# Editing a minibinder against a bacterial response regulator

The binder covers a mixed surface on a bacterial two-component system response regulator: a helix with exposed hydrophobic side chains, a strand flanked by loops, and a more polar helix leading into the chain's tail.

Target sequence: MTELPIDENTPRILIVEDEPKLGQLLIDYLRAASYAPTLINHGDKVLPYVRQTPPDLILLDLMLPGTDGLTLCREIRRFSDIPIVMVTAKIEEIDRLLGLEIGADDYICKPYSPREVVARVKNHFAPL

Starting binder sequence: SERLLRAYVGLLVTLLKRKAAISREMAKTVAKKFEEHPEAFEKVLKQNGLTAEEAKEYLKKQIQ

Predicted complex (target, then binder):
């Protein structure tokens, strides 16, 4: 089964999520919405990847094995304005993260529907 | 900044869909951002099947 080629205009979405079923679900929905997703399941692999193959948007889980999502968001902001959508387990974490001004562009709380995530991704490719 | 504004707009959508209970201070901050940028909030609320009236009522209840 051969996928159609992804051209240089297809937005590339980096998914950073360590739960395999959730990661695959996001891949399936983003591909159906004509995005080019890549999944990374360990925080230590994220910075080298972003530097080498910059995506157009990052979906970044806060809780990761290795380097956590908060640290990753801060480190990425030292060199990039790529939209970052943080994913967290608790609303209270969003309040705290906004107060810290870590530089994320959006915050989504689990549990979420994949359709909600796709809609949020789409919003970041359109002007307000 | 536009990045922070987008984050607050997205937060309000999340709060409304979850009917979350939040602190009075968080609600005041979101309400202030909404008042400062009504068109941005209303646009995204509409895109998510929500109304400005729902959002204002929710925030008012959280502040009380």
């Amino acid at each position: 089964m051969t996928e159609l080629p992804i051209d240089e205009n297809t937005p590339r979405i980096l998914i950073v999520e360590d739960e395999p079923k959730l990661g695959q679900l996001l891949i399936d929905y983003l591909r159906a919405a004509s995005y080019a997703p890549t999944l990374i399941n360990h925080g230590d692999k994220v910075l080298p990847y972003v530097r080498q193959t910059p995506p157009d948007l990052i979906l970044l889980d806060l809780m990761l094995p290795g380097t956590d999502g908060l640290t990753l968001c801060r480190e990425i902001r030292r060199f990039s304005d790529i939209p970052i959508v943080m994913v967290t387990a608790k609303i209270e974490e969003i309040d705290r993260l906004l107060g810290l001004e870590i530089g994320a562009d959006d915050y989504i709380c689990k549990p979420y529907s994949p359709r909600e995530v796709v809609a949020r991704v789409k919003n970041h490719f359109a002007p307000l | 900044s536009e990045r922070l504004l987008r984050a607050y707009v997205g937060l309000l959508v999340t709060l409304l869909k979850r009917k979350a209970a939040i602190s009075r201070e968080m609600a005041k901050t979101v309400a202030k951002k909404f008042e400062e940028h009504p068109e941005a909030f209303e646009k995204v609320l509409k895109q998510n099947g929500l109304t400005a009236e729902e959002a204002k009522e929710y925030l008012k209840k959280q502040i009380q």

Every structure and every effect on binding described here is computed rather than measured. Each step edits the template, meaning the best design so far. The helical binder has 64 residues, so all higher residue numbers belong to the target.

## E57A

Binder E57, in helix 4, makes no lasting contact with the target. Does E57A improve the interface?

No, predicted binding is essentially unchanged, and the template stays. Alanine makes no steady contact either, which probably explains the indifference.

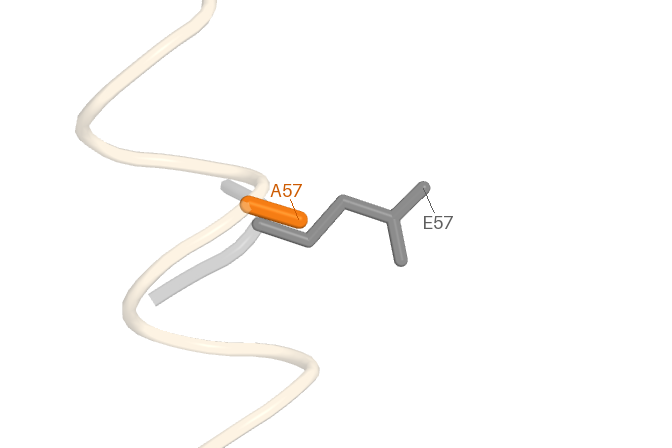
E57A, with the old side chain gray and the new one orange; target residues, blue in close-ups, are too distant to appear. Each close-up shows one of several predicted models, with close polar atoms joined by dashes; the discussion ignores those that don't recur across predictions.

## A7L and T14D

In helix 1, A7 rests against target Y107 and shares a backbone hydrogen bond with D105, while T14 hydrogen-bonds to R120. Would swapping in A7L and T14D be an upgrade?

No, a predicted downgrade. The binder can no longer be placed confidently. Leucine may crowd a close approach, or aspartate may be costly to bury, but their effects cannot be separated.

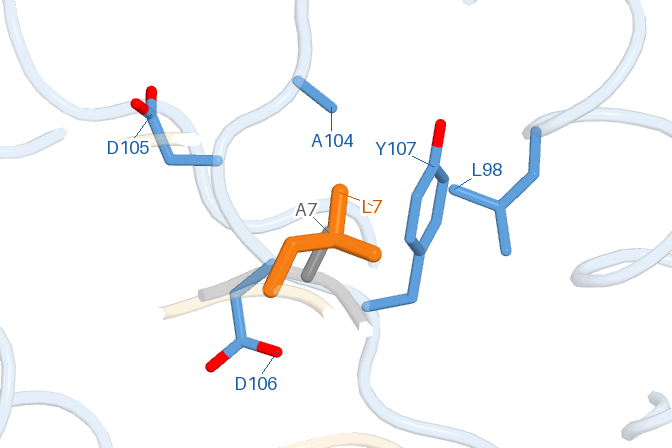
A7L beside target L98, D105 and Y107.

## R3E

Binder R3 forms salt bridges with target D81 and D105 and lies against G103, A104 and the like-charged R77. What's the verdict on R3E?

Unfavorable: weaker predicted binding, with no reliable bound arrangement. Reversing the charge probably turns attraction to the two aspartates into repulsion.

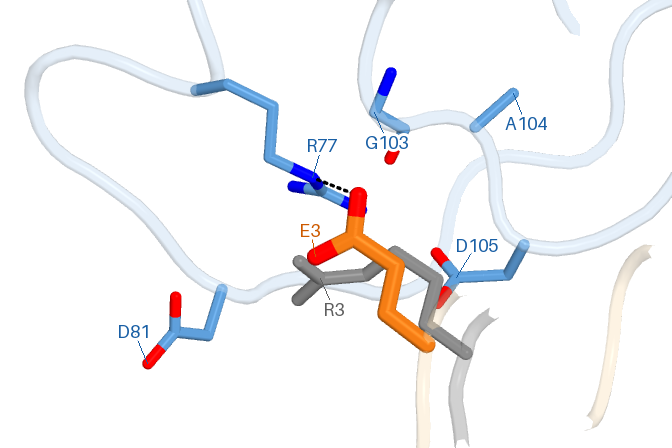
R3E among target R77, D81 and D105.

## A7K

Binder A7 sits against target Y107, its backbone bonded to that of D105. Does A7K improve complementarity?

No, computed binding worsens, and the binder's position becomes uncertain. Although acidic residues are nearby, lysine, like leucine before it, may be too large where the backbones meet.

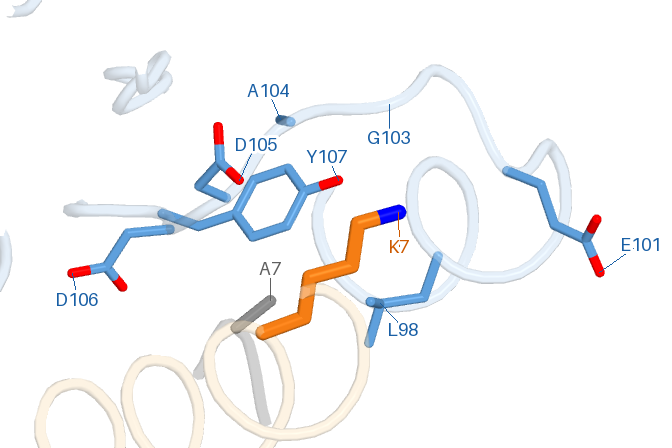
A7K near target E101, D105, D106 and Y107.

## Q47D

In helix 3, Q47 only grazes target N123. Suppose someone swapped in Q47D: would that be an upgrade?

No, the prediction is more of a wash, and the edit is dropped. Aspartate also just brushes N123, while binder K43 loses its hydrogen bond to the P127 backbone. That peripheral bond seems to matter little.

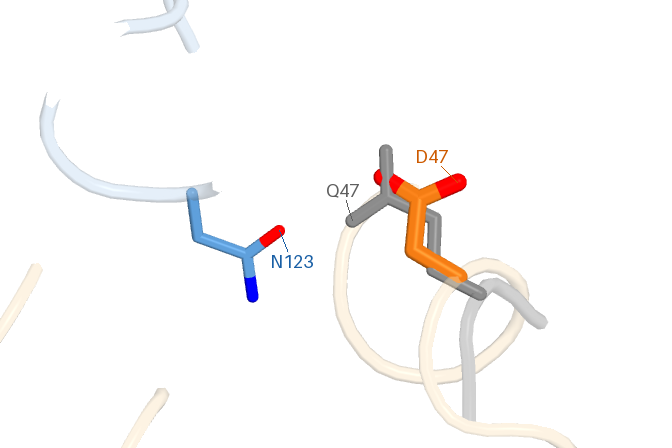
Q47D beside target N123.

## L15M and Q47H

In helix 1, L15 leans on target I91, while Q47 skims N123. What's the verdict on L15M with Q47H?

Indifferent: no real predicted change, so the template stands. Methionine reaches I91 and I94, histidine meets N123, and binder S23 gains hydrogen bonds to D95, but A7 loses contact with Y107. Added contacts need not bring a net gain.

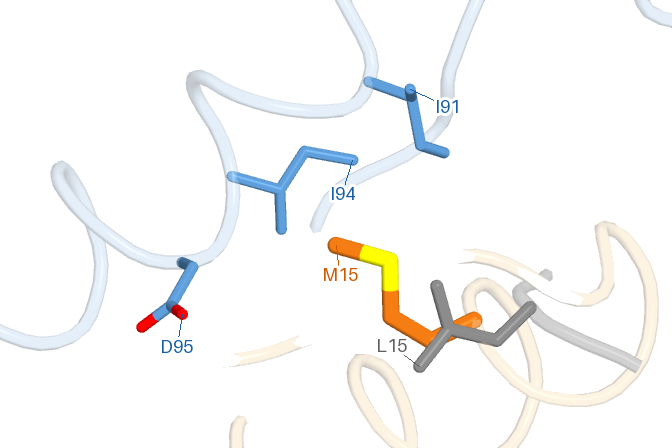
L15M near target I91, I94 and D95.

## R18H

Late in helix 1, R18 forms a salt bridge with target E116 and hydrogen-bonds to the backbone of C109, K110 and P111. Does R18H improve complementarity?

Yes, predicted binding improves greatly, and this becomes the template. Histidine gives up the salt bridge, keeps the C109 bond and nestles against C109 and P111. In helix 3, A40 now meets L128, and Q47 and N48 hydrogen-bond to N123. The compact ring may let the whole binder seat more closely.

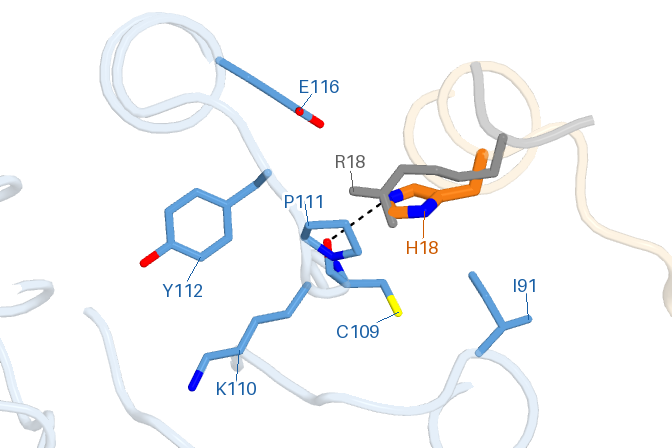
R18H with target C109, K110, P111 and E116.

## L11F and Q47M

Binder L11, midway along helix 1, covers target I94 and L98, and Q47 now bonds to N123. Would L11F with Q47M be an upgrade?

Yes, a large predicted upgrade, and both edits join the template. Phenylalanine covers the same pair, methionine lies against N123, and H18 gains a bond to the P111 backbone, though N48 loses its bond to N123. The aromatic ring plausibly fills the hydrophobic patch better, but either edit could contribute.

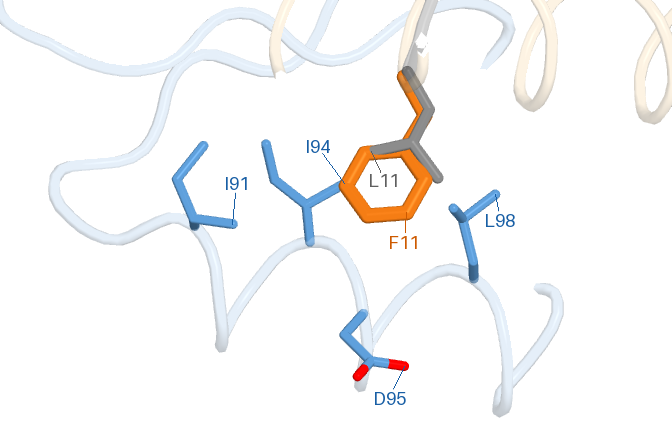
L11F facing target I91, I94, D95 and L98.

## G10Y

Binder G10 has no side chain, and its backbone hydrogen-bonds to target R120. What's the verdict on G10Y?

Unfavorable: weaker modelled binding. Tyrosine keeps that bond and touches D106, R120, N123 and H124, yet binder R6 loses its bonds to the N123 and A126 backbone. The added bulk seems to displace a useful neighbor.

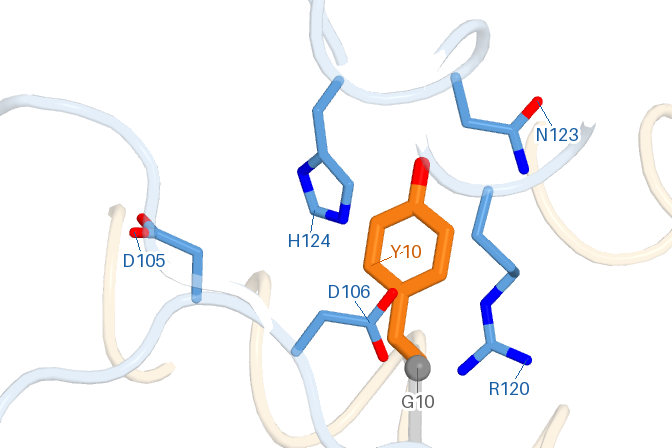
G10Y among target D106, R120, N123 and H124.

## G10N and H18Q

Binder G10 bonds to target R120, while H18 rests on C109 and P111 and bonds to their backbones. Do G10N and H18Q improve the fit?

No, predicted binding worsens sharply. Asparagine trades the R120 bond for one to the D105 backbone, and R6 again loses its N123 bond. Glutamine keeps both backbone bonds but no longer rests on P111. Crowding at position 10 and loss of the ring may both count.

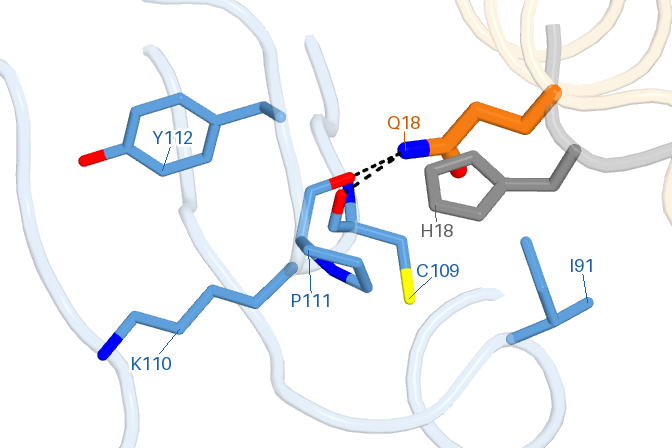
H18Q beside target C109, K110 and P111.

## V9I, V44I and E57A

Neither V9 nor E57 steadily touches the target, and V44, in helix 3, only brushes N123 and L128. Would V9I, V44I and E57A together be an upgrade?

Yes, a predicted upgrade, and all three enter the template. I44 settles against N123 and L128, I9 just reaches L128, and N48 regains its N123 bond. A57 remains out of contact and made no difference alone, so the larger hydrophobic side chains are the likelier cause.

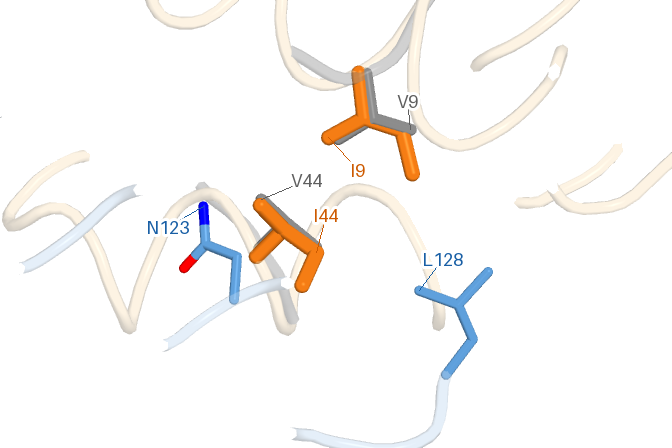
V44I and V9I near target N123 and L128.

## A40G

In helix 3, A40 sets its methyl group against target L128. What's the verdict on A40G?

Indifferent: no real change is computed, and the template keeps alanine. Glycine hardly reaches L128, while M47 picks up a contact with K122. Other binder residues around L128 may make this methyl dispensable.

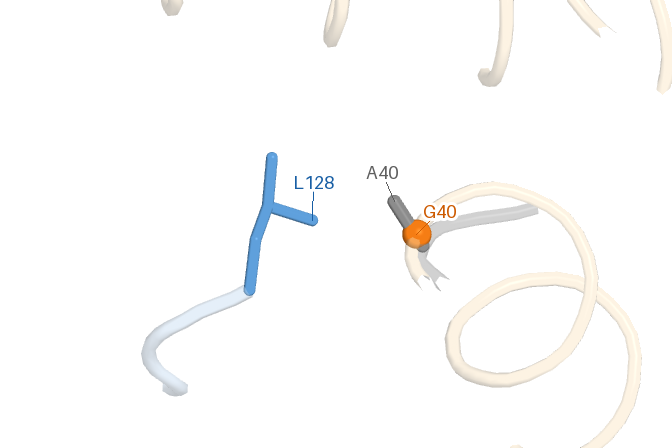
A40G beside target L128.

## F11I

Binder F11 spreads across target I94, D95 and L98. Does F11I improve complementarity?

No, predicted binding worsens. Isoleucine keeps I94 and L98 and reaches Y107 but leaves D95, while binder A7 and T14 lose some packing. Hydrophobicity alone seems insufficient: a broad ring probably fits better than a branched chain.

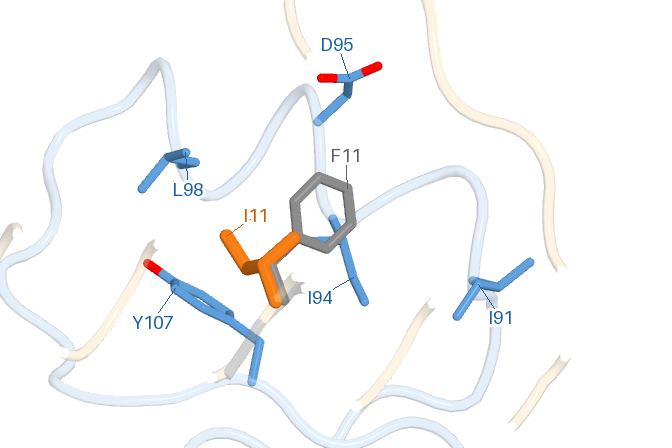
F11I with target I94, D95, L98 and Y107.

## R3E and Y8F

Binder R3 pairs with target D81 and D105, and Y8 lies on L98. Suppose someone swapped in R3E and Y8F: would that be an upgrade?

No, a steep predicted downgrade. Glutamate pairs with R77 but forfeits both original salt bridges and sits near the negative D81. Phenylalanine retains the L98 contact. Since R3E also hurts alone, the charge reversal is the likelier culprit.

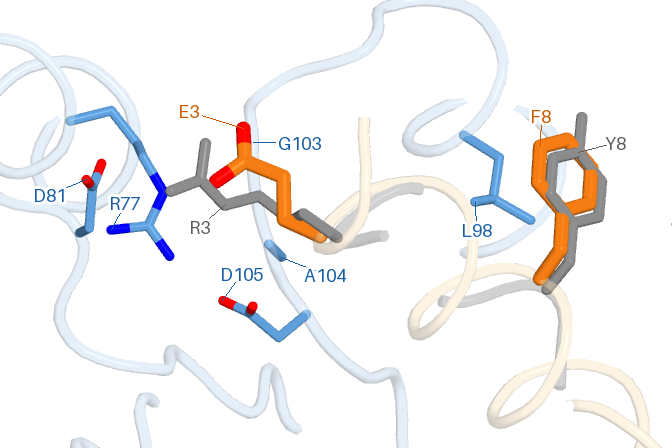
R3E and Y8F with target R77, D81, L98 and D105.

## R6Q and N48E

Binder R6 bonds to the backbone of target N123 and A126 and lies along H124 and L128, while N48 bonds to N123. What's the verdict on R6Q with N48E?

Unfavorable: much weaker predicted binding. Glutamine merely grazes D105, and binder E2 and L5 lose touch with L128. Glutamate keeps the N123 bond and adds a salt bridge to R120, so the loss of arginine's reach probably dominates, although neither edit is tested alone.

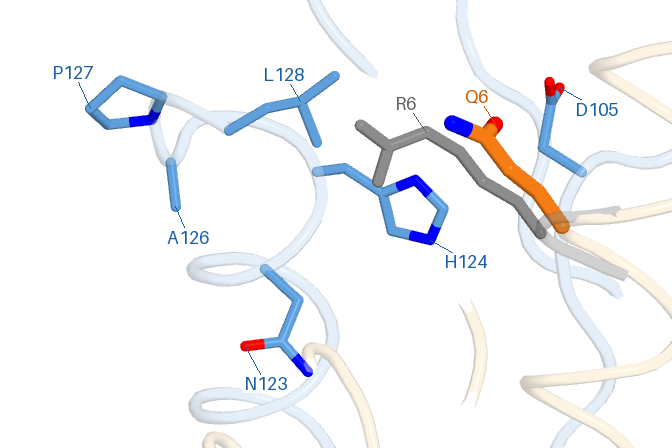
R6Q near target D105, N123, H124, A126 and L128.

## L4H, H18F and I44V

Binder L4 skims target L98 and E101, H18 bonds to the C109 and P111 backbone, and I44 presses on N123 and L128. Do L4H, H18F and I44V improve the fit?

No, modelled binding falls steeply. H4 meets E101, F18 touches C109, K110 and P111 without hydrogen bonds, and V44 scarcely reaches its partners. Lost bonds at position 18 and looser packing at 44 are both plausible causes.

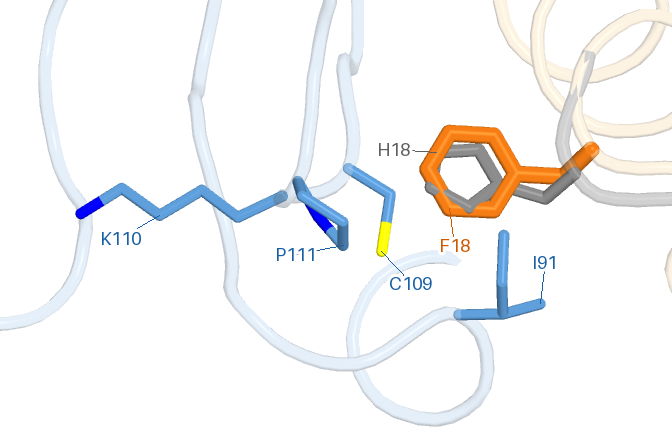
H18F beside target I91, C109, K110 and P111.

## Y8A

The ring of binder Y8 rests on target L98. Would Y8A be an upgrade?

No, a predicted downgrade. Alanine makes no lasting contact, A7 leaves Y107, and H18 loses its P111 bond. The ring probably both covers L98 and steadies helix 1.

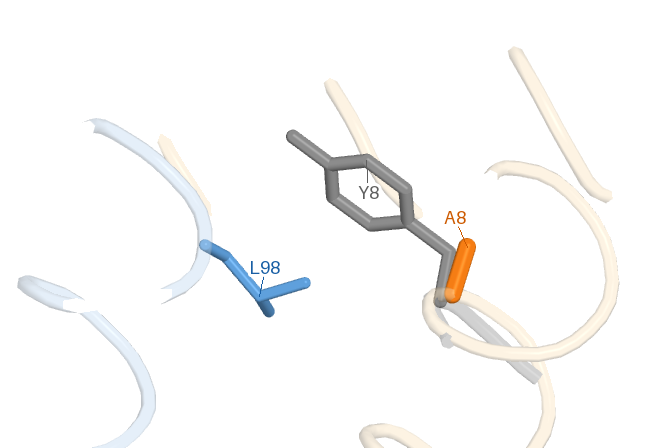
Y8A beside target L98.

## G10N, F11I and T14E

Binder G10 and T14 both bond to target R120, T14 also bonds to the Y107 backbone and touches C109, and F11 covers I94, D95 and L98. What's the verdict on G10N, F11I and T14E?

Unfavorable: far weaker predicted binding, with no dependable placement from which to read contacts. F11I already hurts alone, and larger side chains at 10 and 14 may add crowding.

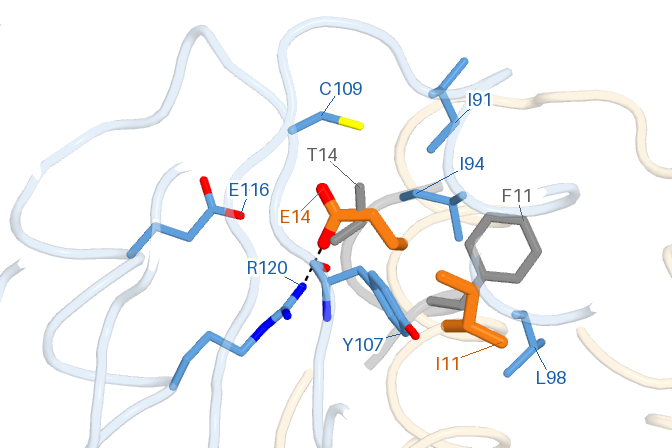
T14E and F11I with target I94, L98, Y107, C109 and R120.

## The resulting design

The best design carries V9I, L11F, R18H, V44I, Q47M and E57A. It is predicted to bind far better than the start, and its interface is modelled with confidence.

Final binder sequence: SERLLRAYIGFLVTLLKHKAAISREMAKTVAKKFEEHPEAFEKILKMNGLTAEEAKAYLKKQIQ

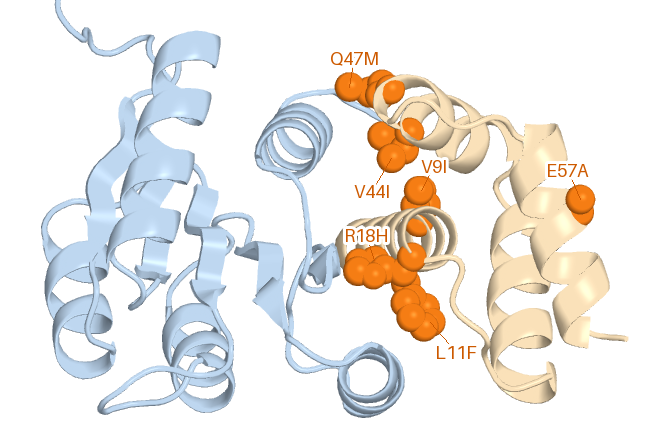
The final complex, with the target pale blue, the binder pale orange and side chains that differ from the start as orange spheres.

## What this target wants

The predictions favor a closely seated helix 1 with two arginines near its start: R3 for target D81 and D105, and R6 for the backbone of N123 and A126. They favor aromatic rings at 8 and 11 over the hydrophobic patch around I94 and L98, and at 18 a histidine, which both packs and hydrogen-bonds at C109 and P111.

Small residues are preferred where the chains draw close: alanine at 7, glycine at 10 and, less certainly, threonine at 14. Helix 3 appears to benefit from isoleucine at 44 against N123 and L128, while 40, 47 and the distant 57 are more tolerant.

The predictions argue against a negative charge at 3, bulk at 7 or 10, and removing the rings at 8 or 11. Combined edits also caution against an acid at 14, a shorter neutral residue at 6, and a ring at 18 that cannot hydrogen-bond.